The target is the peroxide operon regulator.

Target sequence: MAAHELKEALETLKETGVRITPQRHAILEYLVNSMAHPTADDIYKALEGKFPNMSVATVYNNLRVFRESGLVKELTYGDASSRFDFVTSDHYHAICENCGKIVDFHYPGLDEVEQLAAHVTGFKVSHHRLEIYGVCQECSKKENH

Starting binder: GPNYDEVEELLIKIYLRPKGGGIMDIEIQPMFLDKNGKVVDKMIFKYKTKDSSVKNIERMIKASALKFFLMVKANQ

In silico complex, binder last:
Amino acid sequence: MAAHELKEALETLKETGVRITPQRHAILEYLVNSMAHPTADDIYKALEGKFPNMSVATVYNNLRVFRESGLVKELTYGDASSRFDFVTSDHYHAICENCGKIVDFHYPGLDEVEQLAAHVTGFKVSHHRLEIYGVCQECSKKENH
Amino acid sequence: GPNYDEVEELLIKIYLRPKGGGIMDIEIQPMFLDKNGKVVDKMIFKYKTKDSSVKNIERMIKASALKFFLMVKANQ
């Protein structure tokens, strides 16, 4: 799953004329394999051992390149630093309302919803997301109190 | 009204809340977002059901999304 998504992302970058530097490859690989929505600082700290001369500003610049290529979405919630999510058309999230745990999943039966949006509204919807909120198994055990 | 020229993404939020007695409260919020993740328009649908099967929830999501798309079309 992650290896396939990374390969497709690298092809997208090449098609848009972006060179695949070792830093870009590593940042993109981190995002594809991440189950979190990291900030630029999170990515910098994760990769500083491999790239000691890479600045946080360089990480931001590469994230901007990925965003302009449609591979990454920049998320801003209030005053917090931007978080970055690797974009797939089939990437769905399940979120625990009690503890905030996030589980990634895919459910093929919902893929047609994007096509339905385009058909009914005429919009060029480039992708869709689905977020399911509930209570995870660990928190459910505590609710029996 | 909403500026639909800016729509980039469809986001659907679903809340699943068991209420006891086999009853599930389900809230479904289809929304269109712009390129910055700002909500352009949305609707909120609330259901109560004893059928919490994946197939029934899928049906509810699709039905709610369709109603939202039809409302957006009517407002274009």

Every structure and every shift in binding described here comes from prediction, not measurement.

## Round 1

What happens to binding when the binder carries Ile14→Leu and Tyr15→Phe?

Predicted binding stays level, so neither change is kept. Both residues lie in the binder's first strand, which pairs with a target strand. Leu14 keeps the backbone hydrogen bonds to the target's Glu131 and Tyr133 and still touches Ile132, though no longer Leu130. Phe15 rests on the target's Tyr133 as tyrosine did, suggesting that the hydroxyl is dispensable.

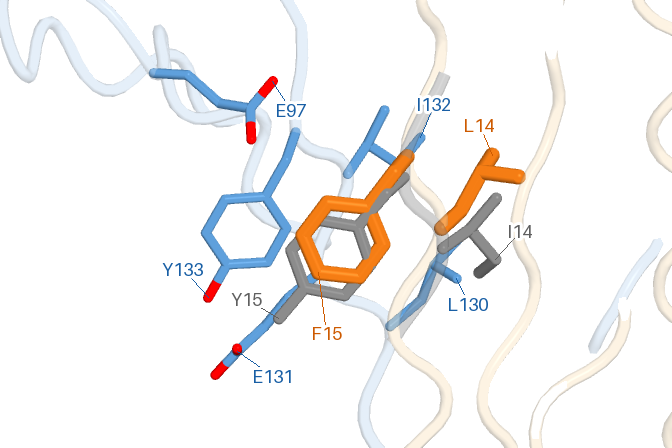
Ile14→Leu and Tyr15→Phe beside target Leu130 to Tyr133, with old side chains gray, new ones orange and target residues blue. In every panel, a dashed line is a polar contact in that particular model; the text follows the consensus of the predictions, so the two can differ.

## Round 2

Would you expect Glu8→Lys with Glu9→Asn to help the binder engage the target?

No, modelled engagement seems unaffected, and the working design stands. Early in the first strand, Lys8 keeps the backbone pairing with the target's Ser126. Asn9 gives up glutamate's salt bridges to the target's Lys73 and Arg129 and its hydrogen bond to His127. These polar contacts may be worth little, since water competes for them.

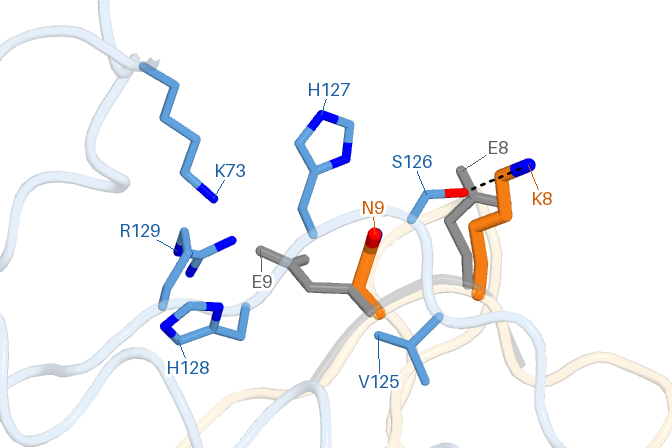
Glu8→Lys and Glu9→Asn with target Lys73 and Val125 to Arg129.

## Round 3

Is Glu8→Phe with Phe69→Val favourable or unfavourable for binding?

It is predicted to be unfavourable and is dropped. Phe8 preserves the backbone pairing with the target's Ser126. In the binder's helix, Phe69 had spanned the target's helical Val113, Leu116, Ala117 and Val120, whereas the smaller valine reaches only Ala117 and Val120. Lost hydrophobic cover is the likely cause, although the changes are not separated.

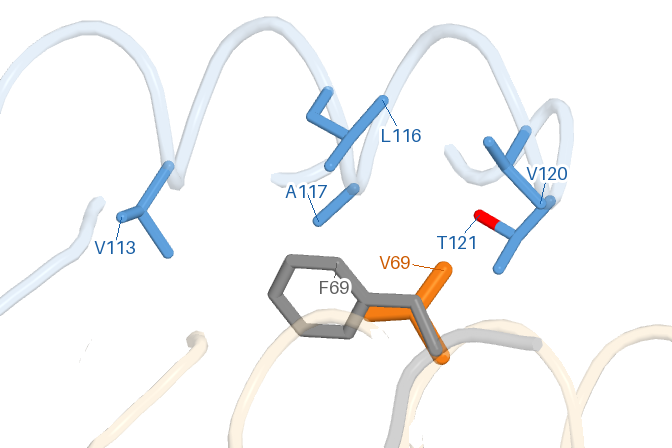
Phe69→Val against target Val113, Leu116, Ala117, Val120 and Thr121.

## Round 4

Do Leu10→Phe and Leu70→Pro strengthen the binder's hold?

No, predicted binding gets weaker, and both are discarded. Phe10 maintains the strand pairing and the contact with the target's Val113 but loses His128. Pro70 loses leucine's contact with the target's Val120 and, lacking a backbone NH, may disturb the binder's helix. Either could be responsible.

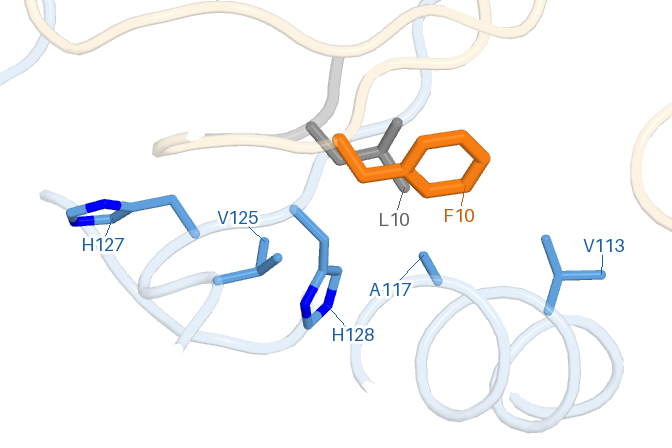
Leu10→Phe among target Val113, Ala117, Val125, His127 and His128.

## Round 5

How does binding respond to Ile14→Met and Met43→Leu?

Predicted binding improves, and both enter the working design. Met14 keeps the strand's backbone bonds and touches the target's Ile132, but loses Leu130. Position 43, in the binder's third strand, has no lasting target contact before or after. The contacts do not explain the gain, and neither change can take sole credit.

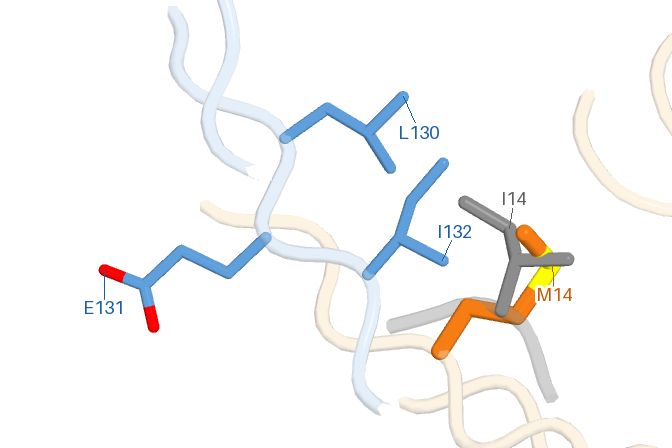
Ile14→Met near target Leu130, Glu131 and Ile132.

## Round 6

Should Leu16→Val with Phe69→Leu help the binder engage?

No, the pair is expected to hinder engagement and is left out. In the first strand, Val16 still pairs with the target's Tyr133 but no longer reaches Ile132. Leu69 touches Thr121 on the target helix but loses Val113. Smaller side chains plausibly leave both hydrophobic patches less well filled.

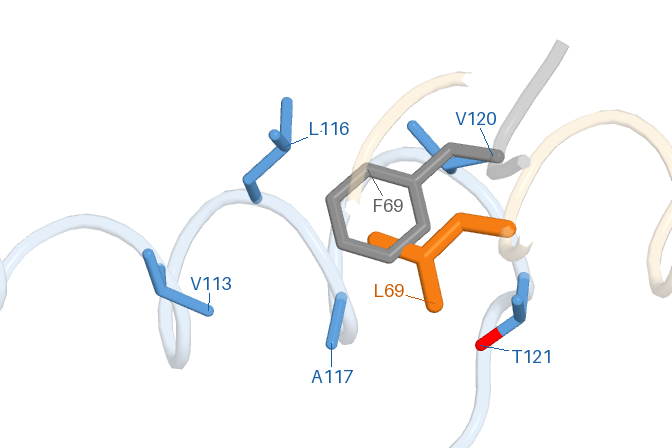
Phe69→Leu facing target Val113, Leu116, Ala117, Val120 and Thr121.

## Round 7

Are Val72→Tyr and Gln76→Tyr favourable or unfavourable together?

The prediction is unfavourable, so the working design stays. Near the end of the binder's helix, Tyr72 touches the target's Thr121 and Phe123, as valine did. At the terminus, Tyr76 loses glutamine's hydrogen bond to the Thr121 backbone and its contact with Phe123. The added bulk seems to buy no new packing.

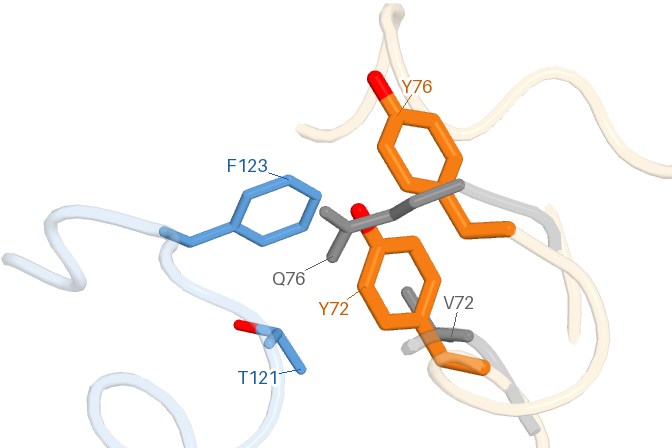
Val72→Tyr and Gln76→Tyr beside target Thr121 and Phe123.

## Round 8

Does Glu8→Asp tighten the hold on the target?

No, computed binding stays roughly where it was, and the change is not adopted. Aspartate keeps the backbone bonds to the target's Ser126 and adds a side-chain hydrogen bond that glutamate lacks in the working design. That bond apparently contributes little.

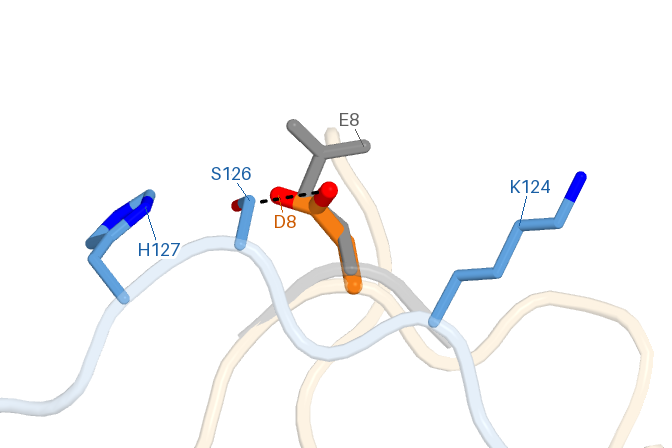
Glu8→Asp with target Lys124, Ser126 and His127.

## Round 9

What does Tyr4→Arg do to binding?

Modelled binding improves, and Arg4 joins the working design. In the binder's opening loop, it lies against the target's Phe123, as tyrosine did. Elsewhere, binder Leu70 regains Val120, while Leu10 loses Val113 and Gln76 loses Phe123. Arginine can interact favourably with an aromatic ring, but these contacts give no clear reason for the gain.

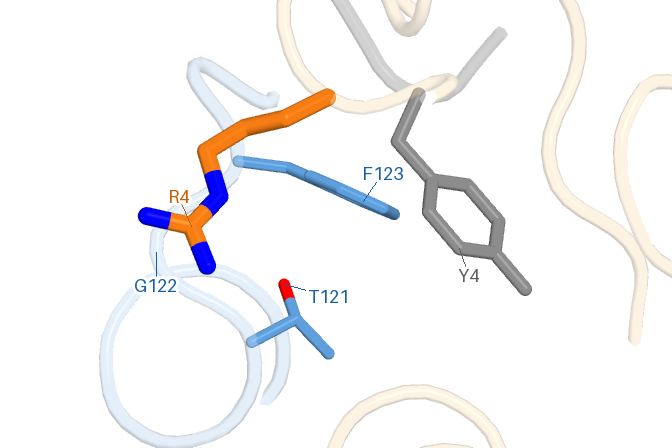
Tyr4→Arg near target Thr121, Gly122 and Phe123.

## Round 10

Would you expect Phe69→Leu alone to help?

No, it is predicted to hinder engagement severely, and Phe69 stays. The ring covers the target's Val113, Leu116, Ala117, Val120 and Thr121, while leucine reaches only Leu116 and Ala117. Made alone, this change shows that being hydrophobic is not enough here. The broad, flat shape of phenylalanine probably matters.

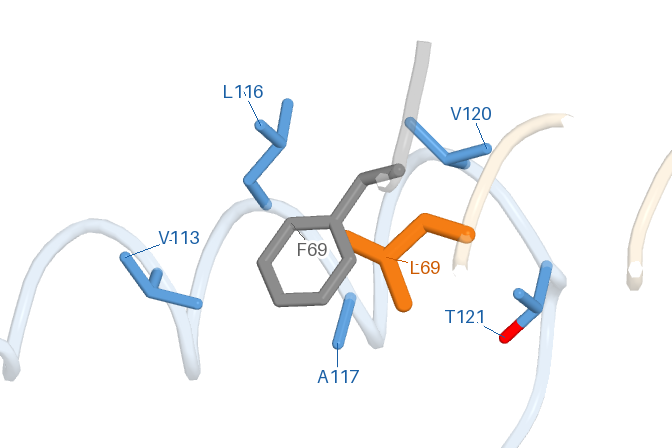
Phe69→Leu alongside target Val113, Leu116, Ala117, Val120 and Thr121.

## Round 11

Is Glu9→Leu favourable or unfavourable?

Neither: it looks neutral in the prediction and is not kept. Leucine gives up the salt bridge to the target's Arg129 and the hydrogen bond to His127, but lies against both residues and His128. As in round 2, this strand position seems not to need a negative charge.

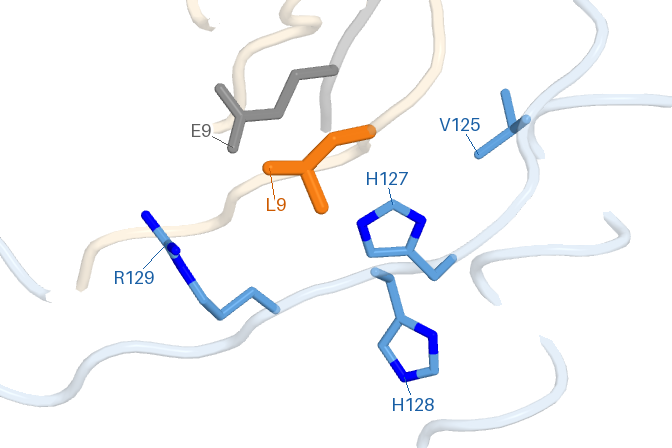
Glu9→Leu beside target Val125, His127, His128 and Arg129.

## Round 12

Does Glu8→Asp combined with Phe69→Leu strengthen binding?

No, predicted binding gets much weaker, and the pair is dropped. Asp8 again hydrogen-bonds to the target's Ser126. Leu69 this time touches the same target residues as phenylalanine, so contacts alone do not explain the loss. Rounds 8 and 10 point to the leucine, which may reach the patch without filling it as well.

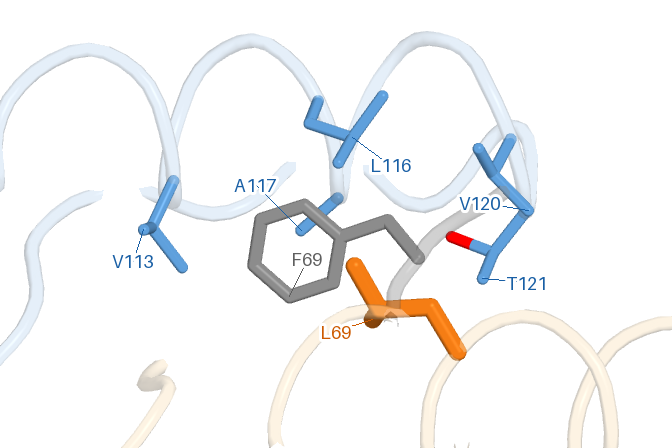
Phe69→Leu over target Val113, Leu116, Ala117, Val120 and Thr121.

## Round 13

What happens when the binder carries Leu10→Ala, Leu66→Phe and Phe69→Trp?

Predicted binding deteriorates sharply, and none is retained. Ala10 keeps its strand pairing but loses the target's His128. In the binder's helix, Phe66 leaves the target's Leu116 and only grazes Val120, while Trp69 touches everything phenylalanine did. A gap at 10 or crowding in the helix could be responsible, so tryptophan cannot be judged separately.

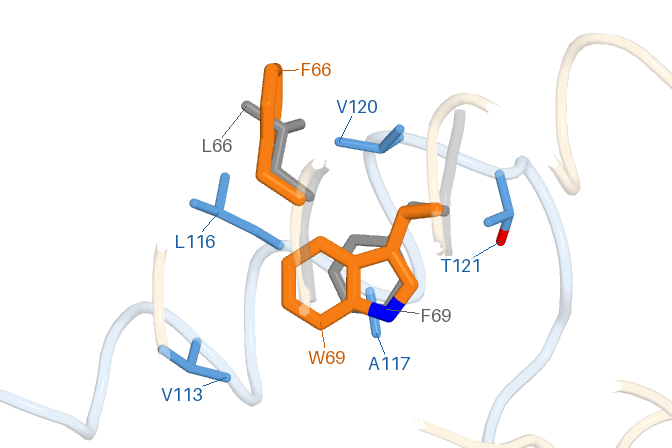
Phe69→Trp and Leu66→Phe against target Val113, Leu116, Ala117, Val120 and Thr121.

## Round 14

Would Val54→Thr with Lys73→Arg help the binder engage?

No, modelled engagement suffers, and the working design is unchanged. At opposite ends of the binder's helix, Thr54 still touches the target's Tyr107 and Arg73 still touches Val120. Threonine's hydroxyl may suit an aromatic neighbour less than valine's methyl, but the contacts leave the loss unexplained.

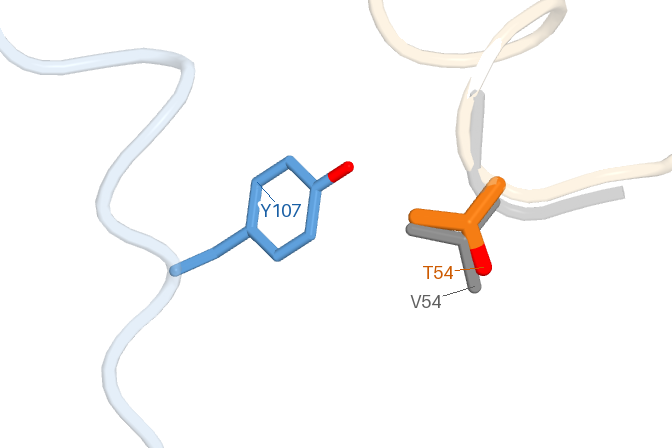
Val54→Thr next to target Tyr107.

## Round 15

Is the combination of Asp41→Ile, Glu58→Trp and Val72→Phe favourable or unfavourable?

It is computed to be strongly unfavourable and is set aside. Asp41, in the binder's third strand, had no lasting target contact. In its helix, Glu58 hydrogen-bonded to the target's Tyr107, and Val72 touched Thr121 and Phe123. The variant cannot be placed reliably on the target, so its contacts are unknown and crowding by the new rings is only a guess.

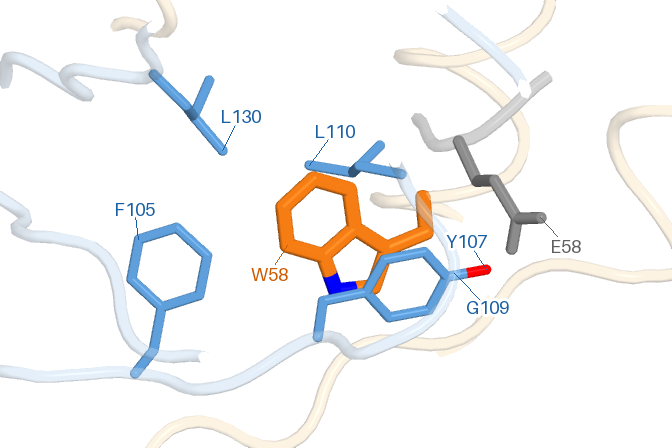
Glu58→Trp with target Phe105, Tyr107, Gly109, Leu110 and Leu130.

## Round 16

Do Glu8→Asp, Ile61→Leu and Ala65→Ile strengthen the binder's hold?

Yes, predicted binding strengthens, and all three are carried forward. Asp8 adds its hydrogen bond to the target's Ser126. In the binder's helix, position 61 shifts from the target's Leu110 to Leu130, and Ile65 takes over Leu110, where alanine had only brushed Val113. Since Asp8 alone was neutral, fuller hydrophobic packing by the helix pair is the likelier explanation.

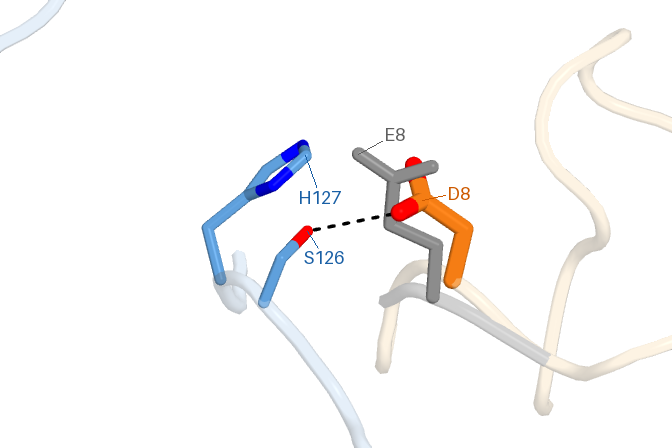
Glu8→Asp near target Ser126 and His127, with the old binder laid onto the new pose.

## Round 17

How does binding fare with Met14→Leu and Tyr15→Phe?

Predicted binding stays level, so Met14 and Tyr15 remain. Leu14 preserves the strand pairing and the contact with the target's Ile132, and Phe15 still rests on Tyr133. Echoing round 1, similar side chains seem interchangeable here.

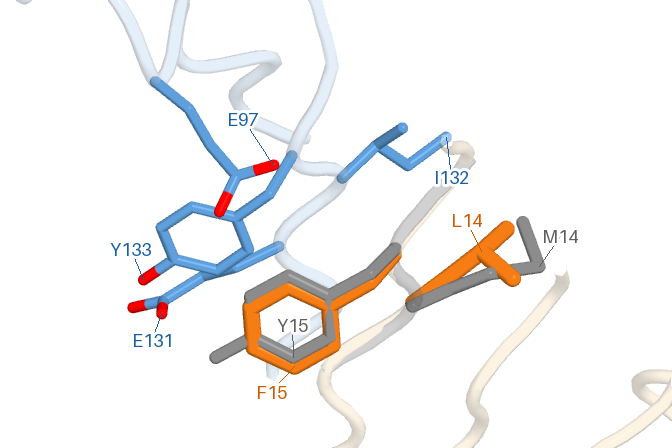
Met14→Leu and Tyr15→Phe with target Glu97, Glu131, Ile132 and Tyr133.

## Round 18

Would you expect Asp8→Met to help?

No, computed engagement seems unaffected, and Asp8 stays. Methionine loses the side-chain hydrogen bond to the target's Ser126 but keeps the backbone bonds. This position appears to contribute mainly through its backbone.

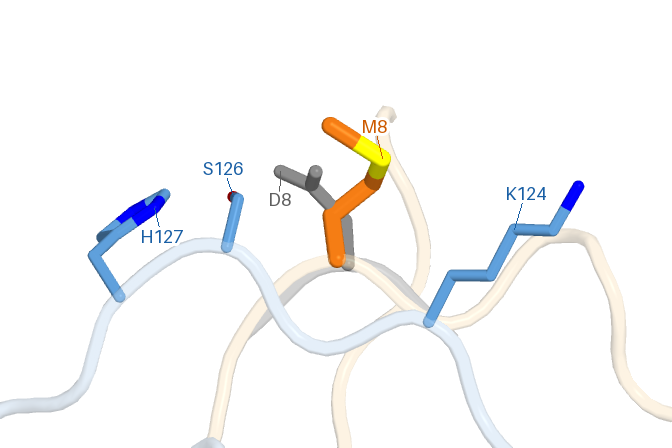
Asp8→Met beside target Lys124, Ser126 and His127.

## Round 19

Is Ile12→His with Glu58→Ser favourable or unfavourable?

It is predicted to be very unfavourable, and neither is kept. Ser58 preserves the hydrogen bond and packing with the target's Tyr107. His12, midway along the first strand, keeps its backbone pairing and bonds to the target's Glu114, but loses isoleucine's contact with Leu130. A polar ring in a hydrophobic site is the likelier cause, though it is not tested alone.

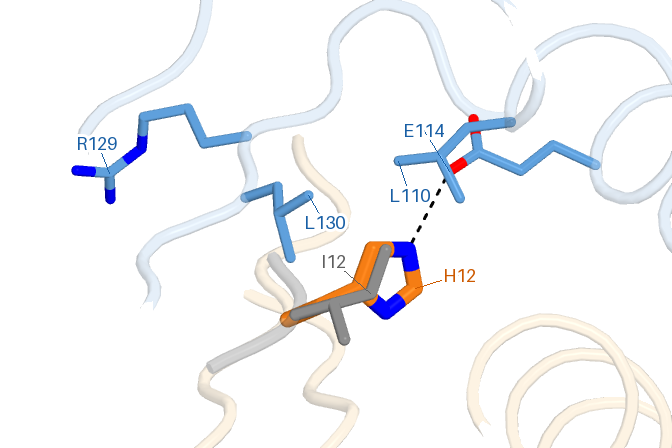
Ile12→His among target Leu110, Glu114, Arg129 and Leu130.

## What the target wants

The best design comes from round 16 and carries Tyr4→Arg, Glu8→Asp, Ile14→Met, Met43→Leu, Ile61→Leu and Ala65→Ile. It is predicted to bind far better than the starting binder, with a confidently modelled interface.

Final binder: GPNRDEVDELLIKMYLRPKGGGIMDIEIQPMFLDKNGKVVDKLIFKYKTKDSSVKNIERMLKASILKFFLMVKANQ

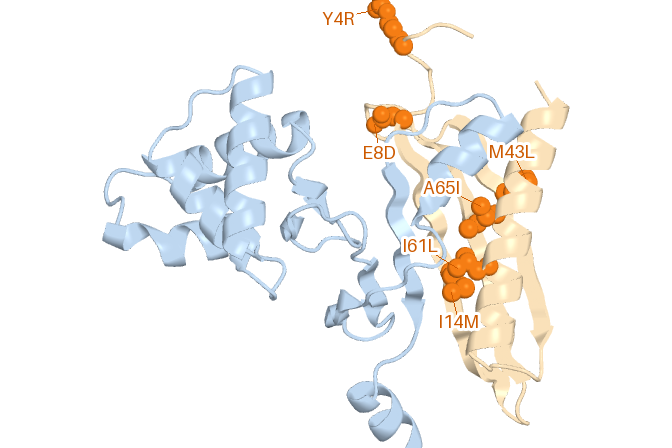
The final complex, with the target pale blue, the binder pale orange and side chains that differ from the start as orange spheres.

The predictions favour a binder strand whose positions 8, 10, 12, 14 and 16 pair through their backbone with the target from Ser126 to Tyr133. Hydrophobic side chains suit it: leucine at 10 and 16, isoleucine at 12, and methionine or leucine at 14. Positions 8 and 9 tolerate varied chemistry, and 15 accepts tyrosine or phenylalanine.

In the binder's helix, the clearest preference is for Phe69 across the target's Val113 to Thr121. Leu61 and Ile65 are favoured together against the target's Leu130 and Leu110. Arginine is preferred to tyrosine at binder position 4, although its contact with the target's Phe123 does not persist in the final model.

Above all, the predictions argue against shrinking Phe69. On the less certain evidence of combined changes, they also disfavour a polar residue at 12, proline in the helix, and bulky rings at 58, 66, 72 or 76.